Q: An arginine on one helix of the target, a bacterial SnoaL-like domain-containing protein, meets a loop and two helices of this 74-residue minibinder.

The target is: MNSQDAQRLQQLEDQQDARVCISNYMRLCDQLETPATVRAIGALFTTNACWEGVGEPYATRLGRHVGRSAIESMMAGYVKTPAHFAMNAHFLCSEALIQQPDGLLFGRWLMLQTSSFTAGGSHLNAAELNVEFRREAGVMRMHHFTTRNLFSRPVDHWHAADVLPVPDNK

The starting binder is: DDLDDIEFNDSEEDLFDKLVAVIKEYMKDPDADEDDAIDAMEAVLYDEDLSEEEKDDVLDLALEVLAVFARLRR

How is each step judged?

A: Against the parent sequence, the best design so far. Structures and changes in binding alike come from computation, not measurement.

Q: The binder's E13 forms salt bridges with target R39 and R68, K28 pairs with target D17, and R71 grazes target R27 and Q31. What do E13Q, K28E and R71F do?

A: They score far below the parent sequence, with no reliable pose. Neutralizing one charge and reversing another probably costs those bridges.

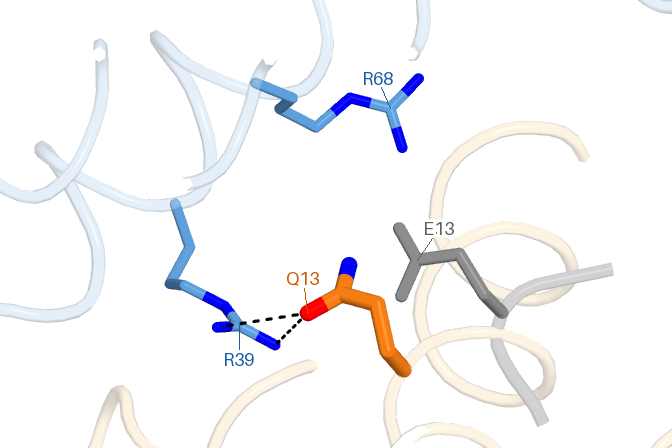
E13Q with target R39 and R68; close-ups show old side chains gray, new ones orange and target residues blue. In every panel, a dashed line is a polar contact in that particular model; a bond that most other predictions lack is treated as absent in the text.

Q: What about D17N with R71D? The binder's D17 bridges target R68 and R141, near E136.

A: This scores below the parent sequence. N17 only brushes the arginines, and D71 has no lasting contact, suggesting that the lost acid at 17 matters.

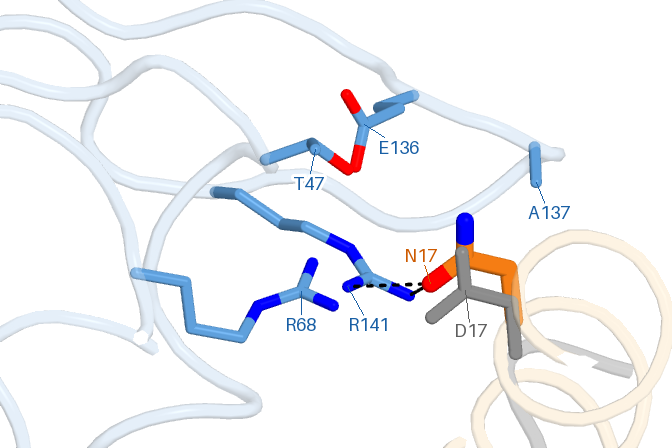
D17N with target R68, E136 and R141.

Q: And L61F with V68A? L61 rests on target R39, and V68 on target A36, T37 and A40.

A: The pair falls far below, without a dependable pose. Alanine may leave a gap, or phenylalanine may crowd the arginine.

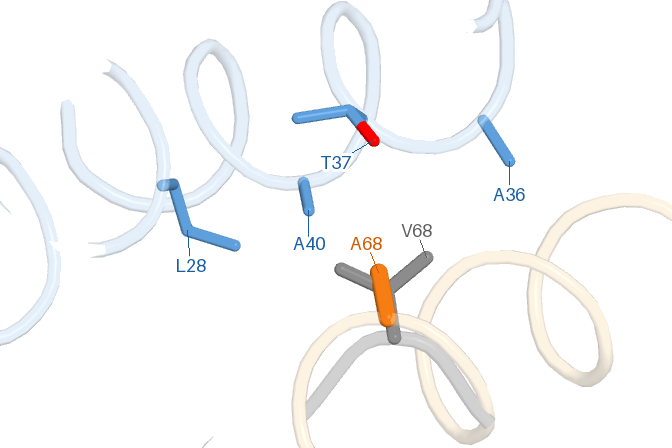
V68A with target A36, T37 and A40.

Q: Next come L3N, F16E and A21V. L3 has no stable contact, F16 skims target R39, and A21 skims target A137 and V139.

A: The design scores far below the parent sequence. Contacts at 3 and 21 stay the same, while E16 bridges target R39 and R68, and binder E13 loses R39. The two acids may compete.

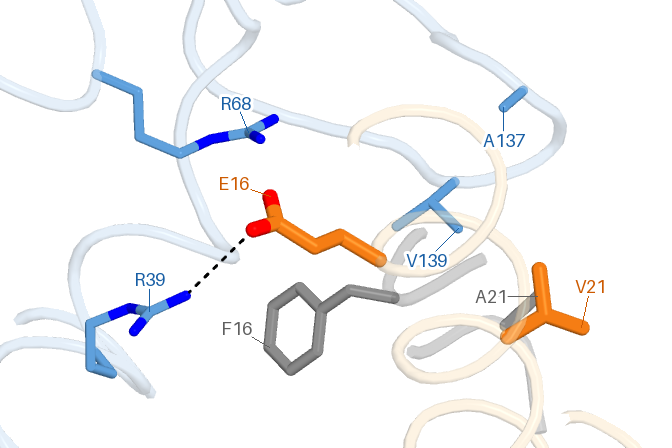
F16E and A21V with target R39, R68, A137 and V139.

Q: How do E7I, V65L and F69M fare? E7 has no regular partner, V65 lies against target R39 and A40, and F69 against target L28, A40 and L44.

A: Far below, and the binder's placement is uncertain. Both helix replacements remain hydrophobic, so shape may matter here.

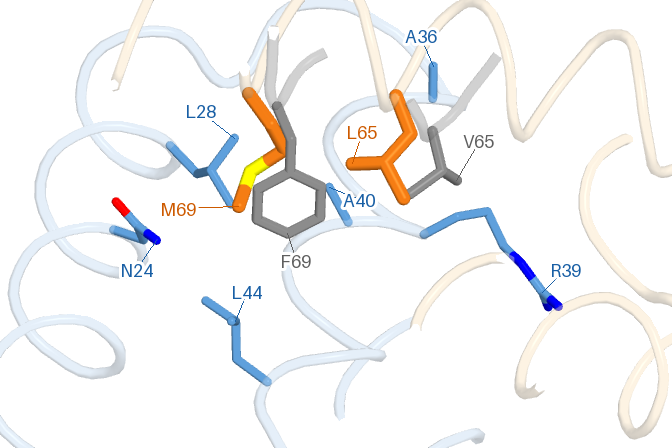
F69M and V65L with target L28, R39, A40 and L44.

Q: What of A21G, F69I and L72M? L72 sits on target N24, R27 and L28, with a backbone hydrogen bond to R27.

A: These also score far below, with no trustworthy pose. Glycine could loosen the first helix, and isoleucine may not fill the ring's space.

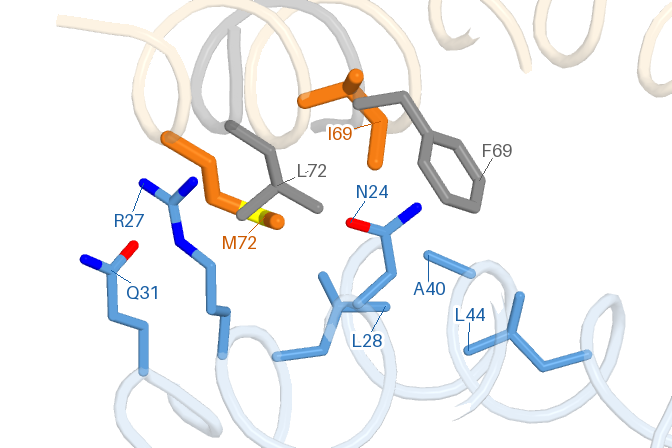
L72M and F69I with target N24, R27, L28, A40 and L44.

Q: And D1S, L3P and K24M? Only K24 holds the target, bridging its D17, hydrogen bonding to its G138 backbone and touching its V139, close to its R135.

A: This scores far above the parent sequence, and all three carry forward. M24 keeps only the V139 contact, while S1 and P3 stay unengaged. Relief of repulsion from R135 may outweigh the lost polar bonds, though the loop replacements could contribute.

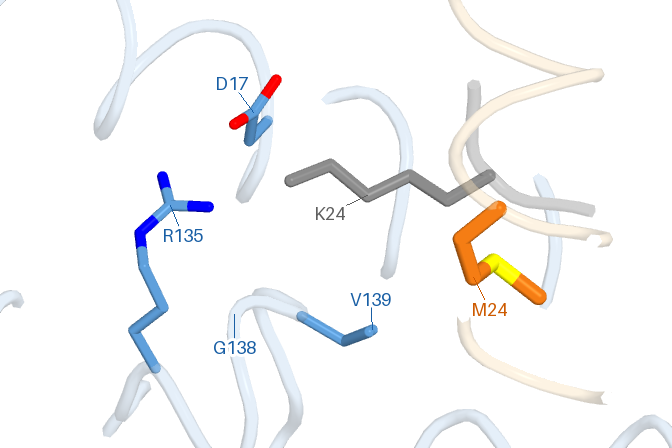
K24M with target D17, R135, G138 and V139.

Q: What follows from E13L, L61K and L72V? E13 now bridges only target R39, which L61 also touches.

A: A score below the new parent sequence. L13 loses the bridge, K61 puts a positive charge against R39, and V72 no longer reaches target N24. Each could hurt.

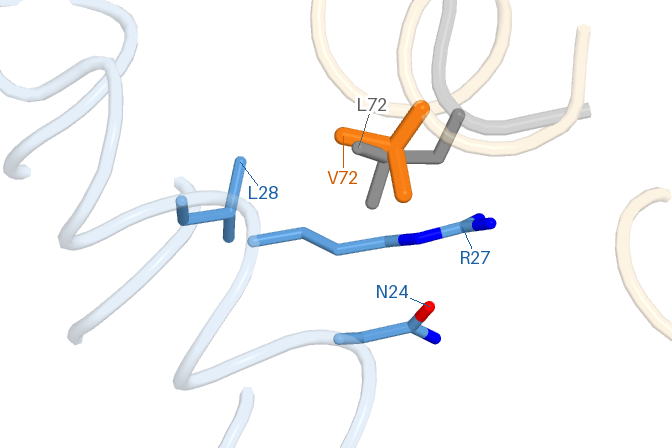
L72V with target N24, R27 and L28.

Q: V20 rests on target A43, and E64 grazes target A36. How about V20N with E64I?

A: That lands far below. The pose shifts, N20 only brushes target A43 and R141, I64 still just grazes A36, and binder V68 loses target T37. Polar asparagine probably suits this nonpolar spot poorly.

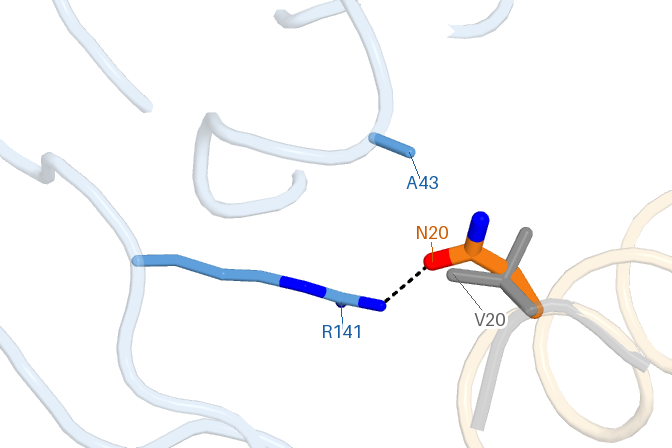
V20N with target A43 and R141.

Q: And E13Y, F16E and L72F, with F16 now lying against target R39?

A: Together they score below the parent sequence. E16 bridges target R39 and R68 but nears target E72, while Y13 disengages and binder D17 loses R68. F72 keeps its packing without the hydrogen bond. The new bridges apparently fail to repay these losses.

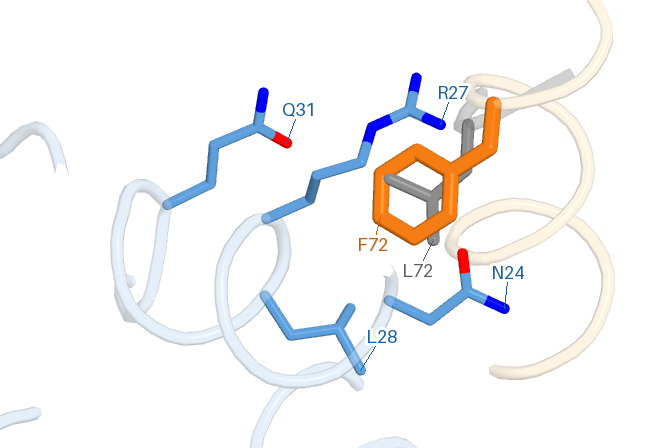
L72F with target N24, R27 and L28.

Q: D4 has no consistent contact, and L61 leans on target R39. What do D4E and L61V give?

A: They score above the parent sequence, and both are kept. V61 still touches R39, E4 has no fixed partner, and binder E13 regains target R68. A smaller residue at 61 might let the arginines settle, but neither replacement is tested alone.

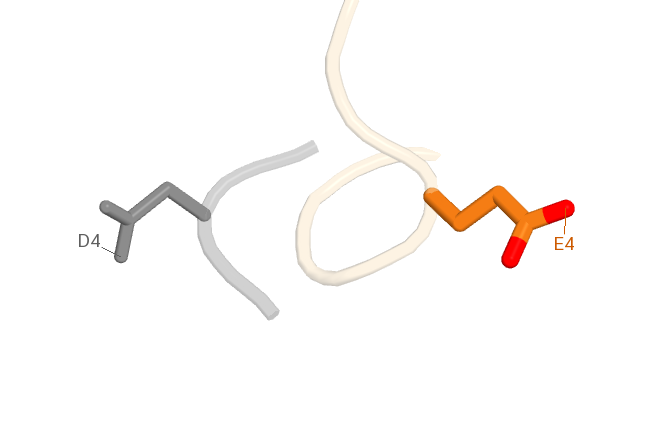
D4E, with the old binder overlaid on the new pose and no target residue near enough to draw.

Q: What about E13M, D14A and E64M? E13 bridges target R39 and R68, D14 lacks a steady partner, and E64 skims target A36.

A: The score is about level, so the parent sequence stays. M13 touches R68, M64 rests on A36, binder I6 gains a backbone hydrogen bond to R39, and F69 reaches target N24. These gains may offset losing the bridges and binder F16's contact with R39.

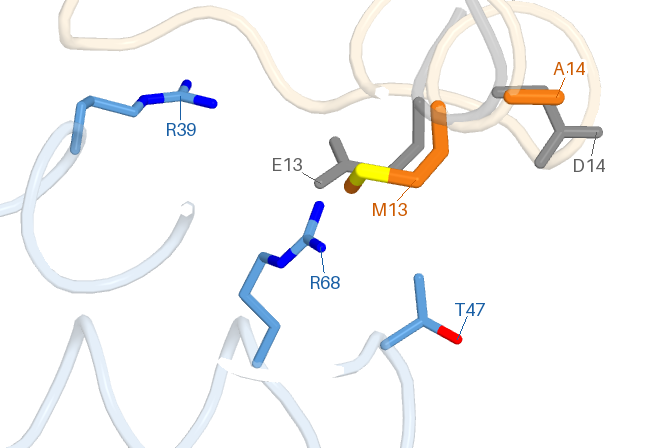
E13M and D14A with target R39, T47 and R68.

Q: And D14A and E64M with F8L, where F8 grazes target R39?

A: This scores above the parent sequence and replaces it. L8 still only grazes R39, but M64 covers target A36 and R39, F69 reaches target N24, and binder D17 gains a backbone hydrogen bond to target R141. Adding packing while keeping E13 plausibly helps, though F8L may share the credit.

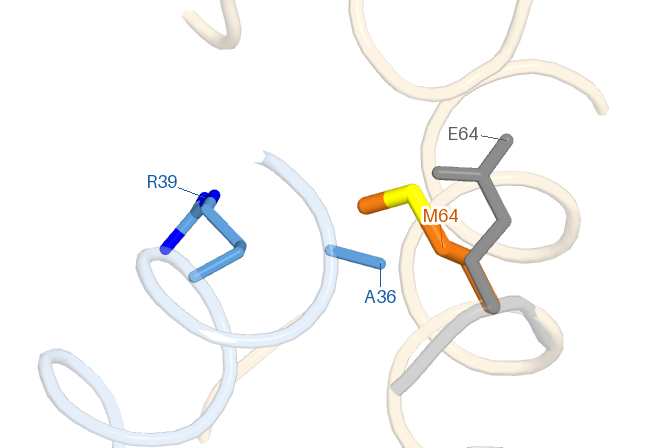
E64M with target A36 and R39.

Q: How do M64I, V65H and L72I do? M64 and V65 both touch target R39, and L72 holds target N24, R27 and L28.

A: They score far below. I72 preserves its contacts, but I64 and H65 both lose R39, and binder E4, F16 and E13 lose target P35, A43 and R68, respectively. Disrupted packing around R39 is a likely cause.

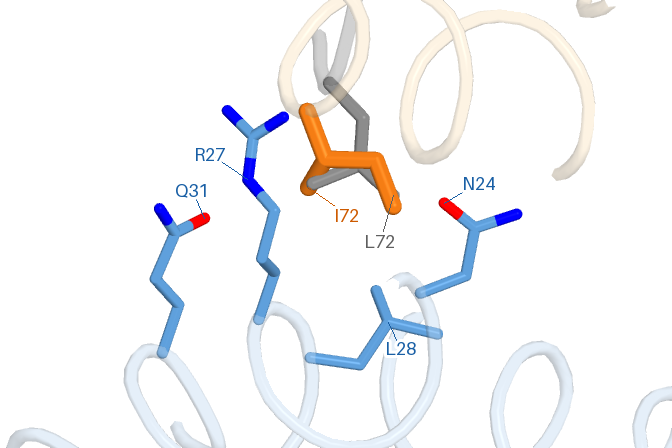
L72I with target N24, R27 and L28.

Q: What of V65Y and L72F at those same contacts, plus L8G beside target R39?

A: The result is far below the parent sequence, with no convincing pose. The rings may be too bulky, but there are no contacts to confirm it.

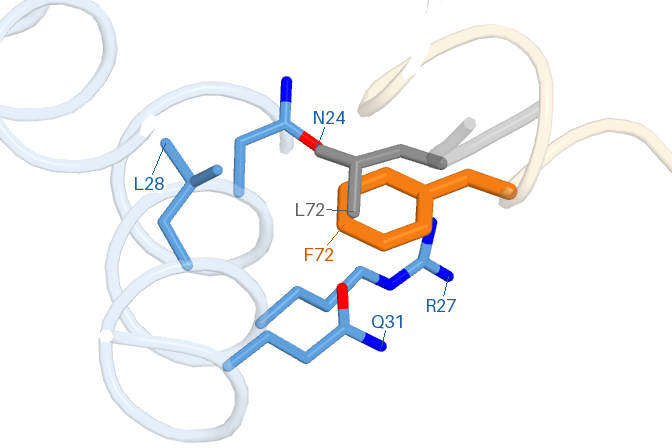
L72F with target N24, R27, L28 and Q31.

Q: And V20A, F69H and L72V? V20 touches target A43 and V139, and F69 spans target N24, L28, A40 and L44.

A: Far below as well. A20 hardly reaches the target, H69 loses A40 and L44, V72 trades target N24 for Q31, and binder D17 loses target R68. New contacts elsewhere seem unable to replace the hydrophobic packing.

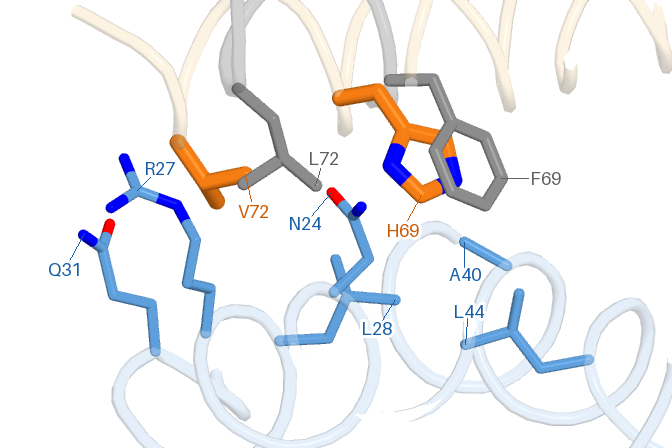
L72V and F69H with target N24, L28, Q31, A40 and L44.

Q: Which design is best overall?

A: The one carrying D1S, L3P, D4E, F8L, D14A, K24M, L61V and E64M. It scores far above the start, with a confidently predicted interface.

Its sequence is: SDPEDIELNDSEEALFDKLVAVIMEYMKDPDADEDDAIDAMEAVLYDEDLSEEEKDDVLDVALMVLAVFARLRR

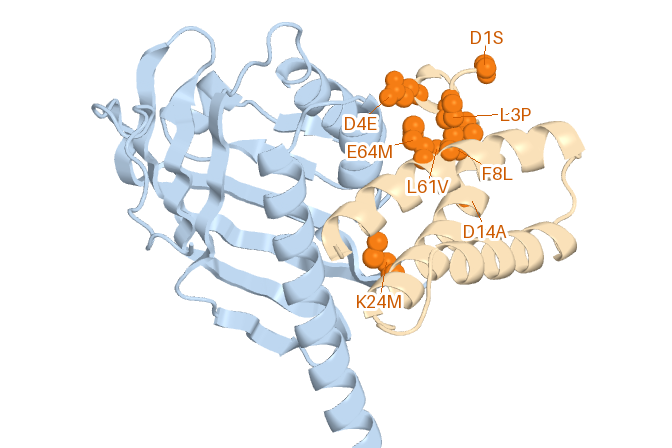
The final complex, with target pale blue, binder pale orange and side chains that differ from the start as orange spheres.

Q: What does this target want from a binder?

A: On the binder's first helix, the predictions favor acids at 13 and 17 facing target R39, R68 and R141, and lysine at 28 facing target D17. Nonpolar F16, V20 and M24 cover target R39, A43 and V139.

On the third helix, they favor compact valines at 61, 65 and 68 and methionine at 64, against target A36, T37, R39 and A40. Phenylalanine at 69 and leucine at 72 extend that surface around target L28.

Designs score lower with polar residues at 20 or 69, larger ones at 65, an acid at 16 or a positive charge at 61. These replacements all come with others, so each preference remains an inference.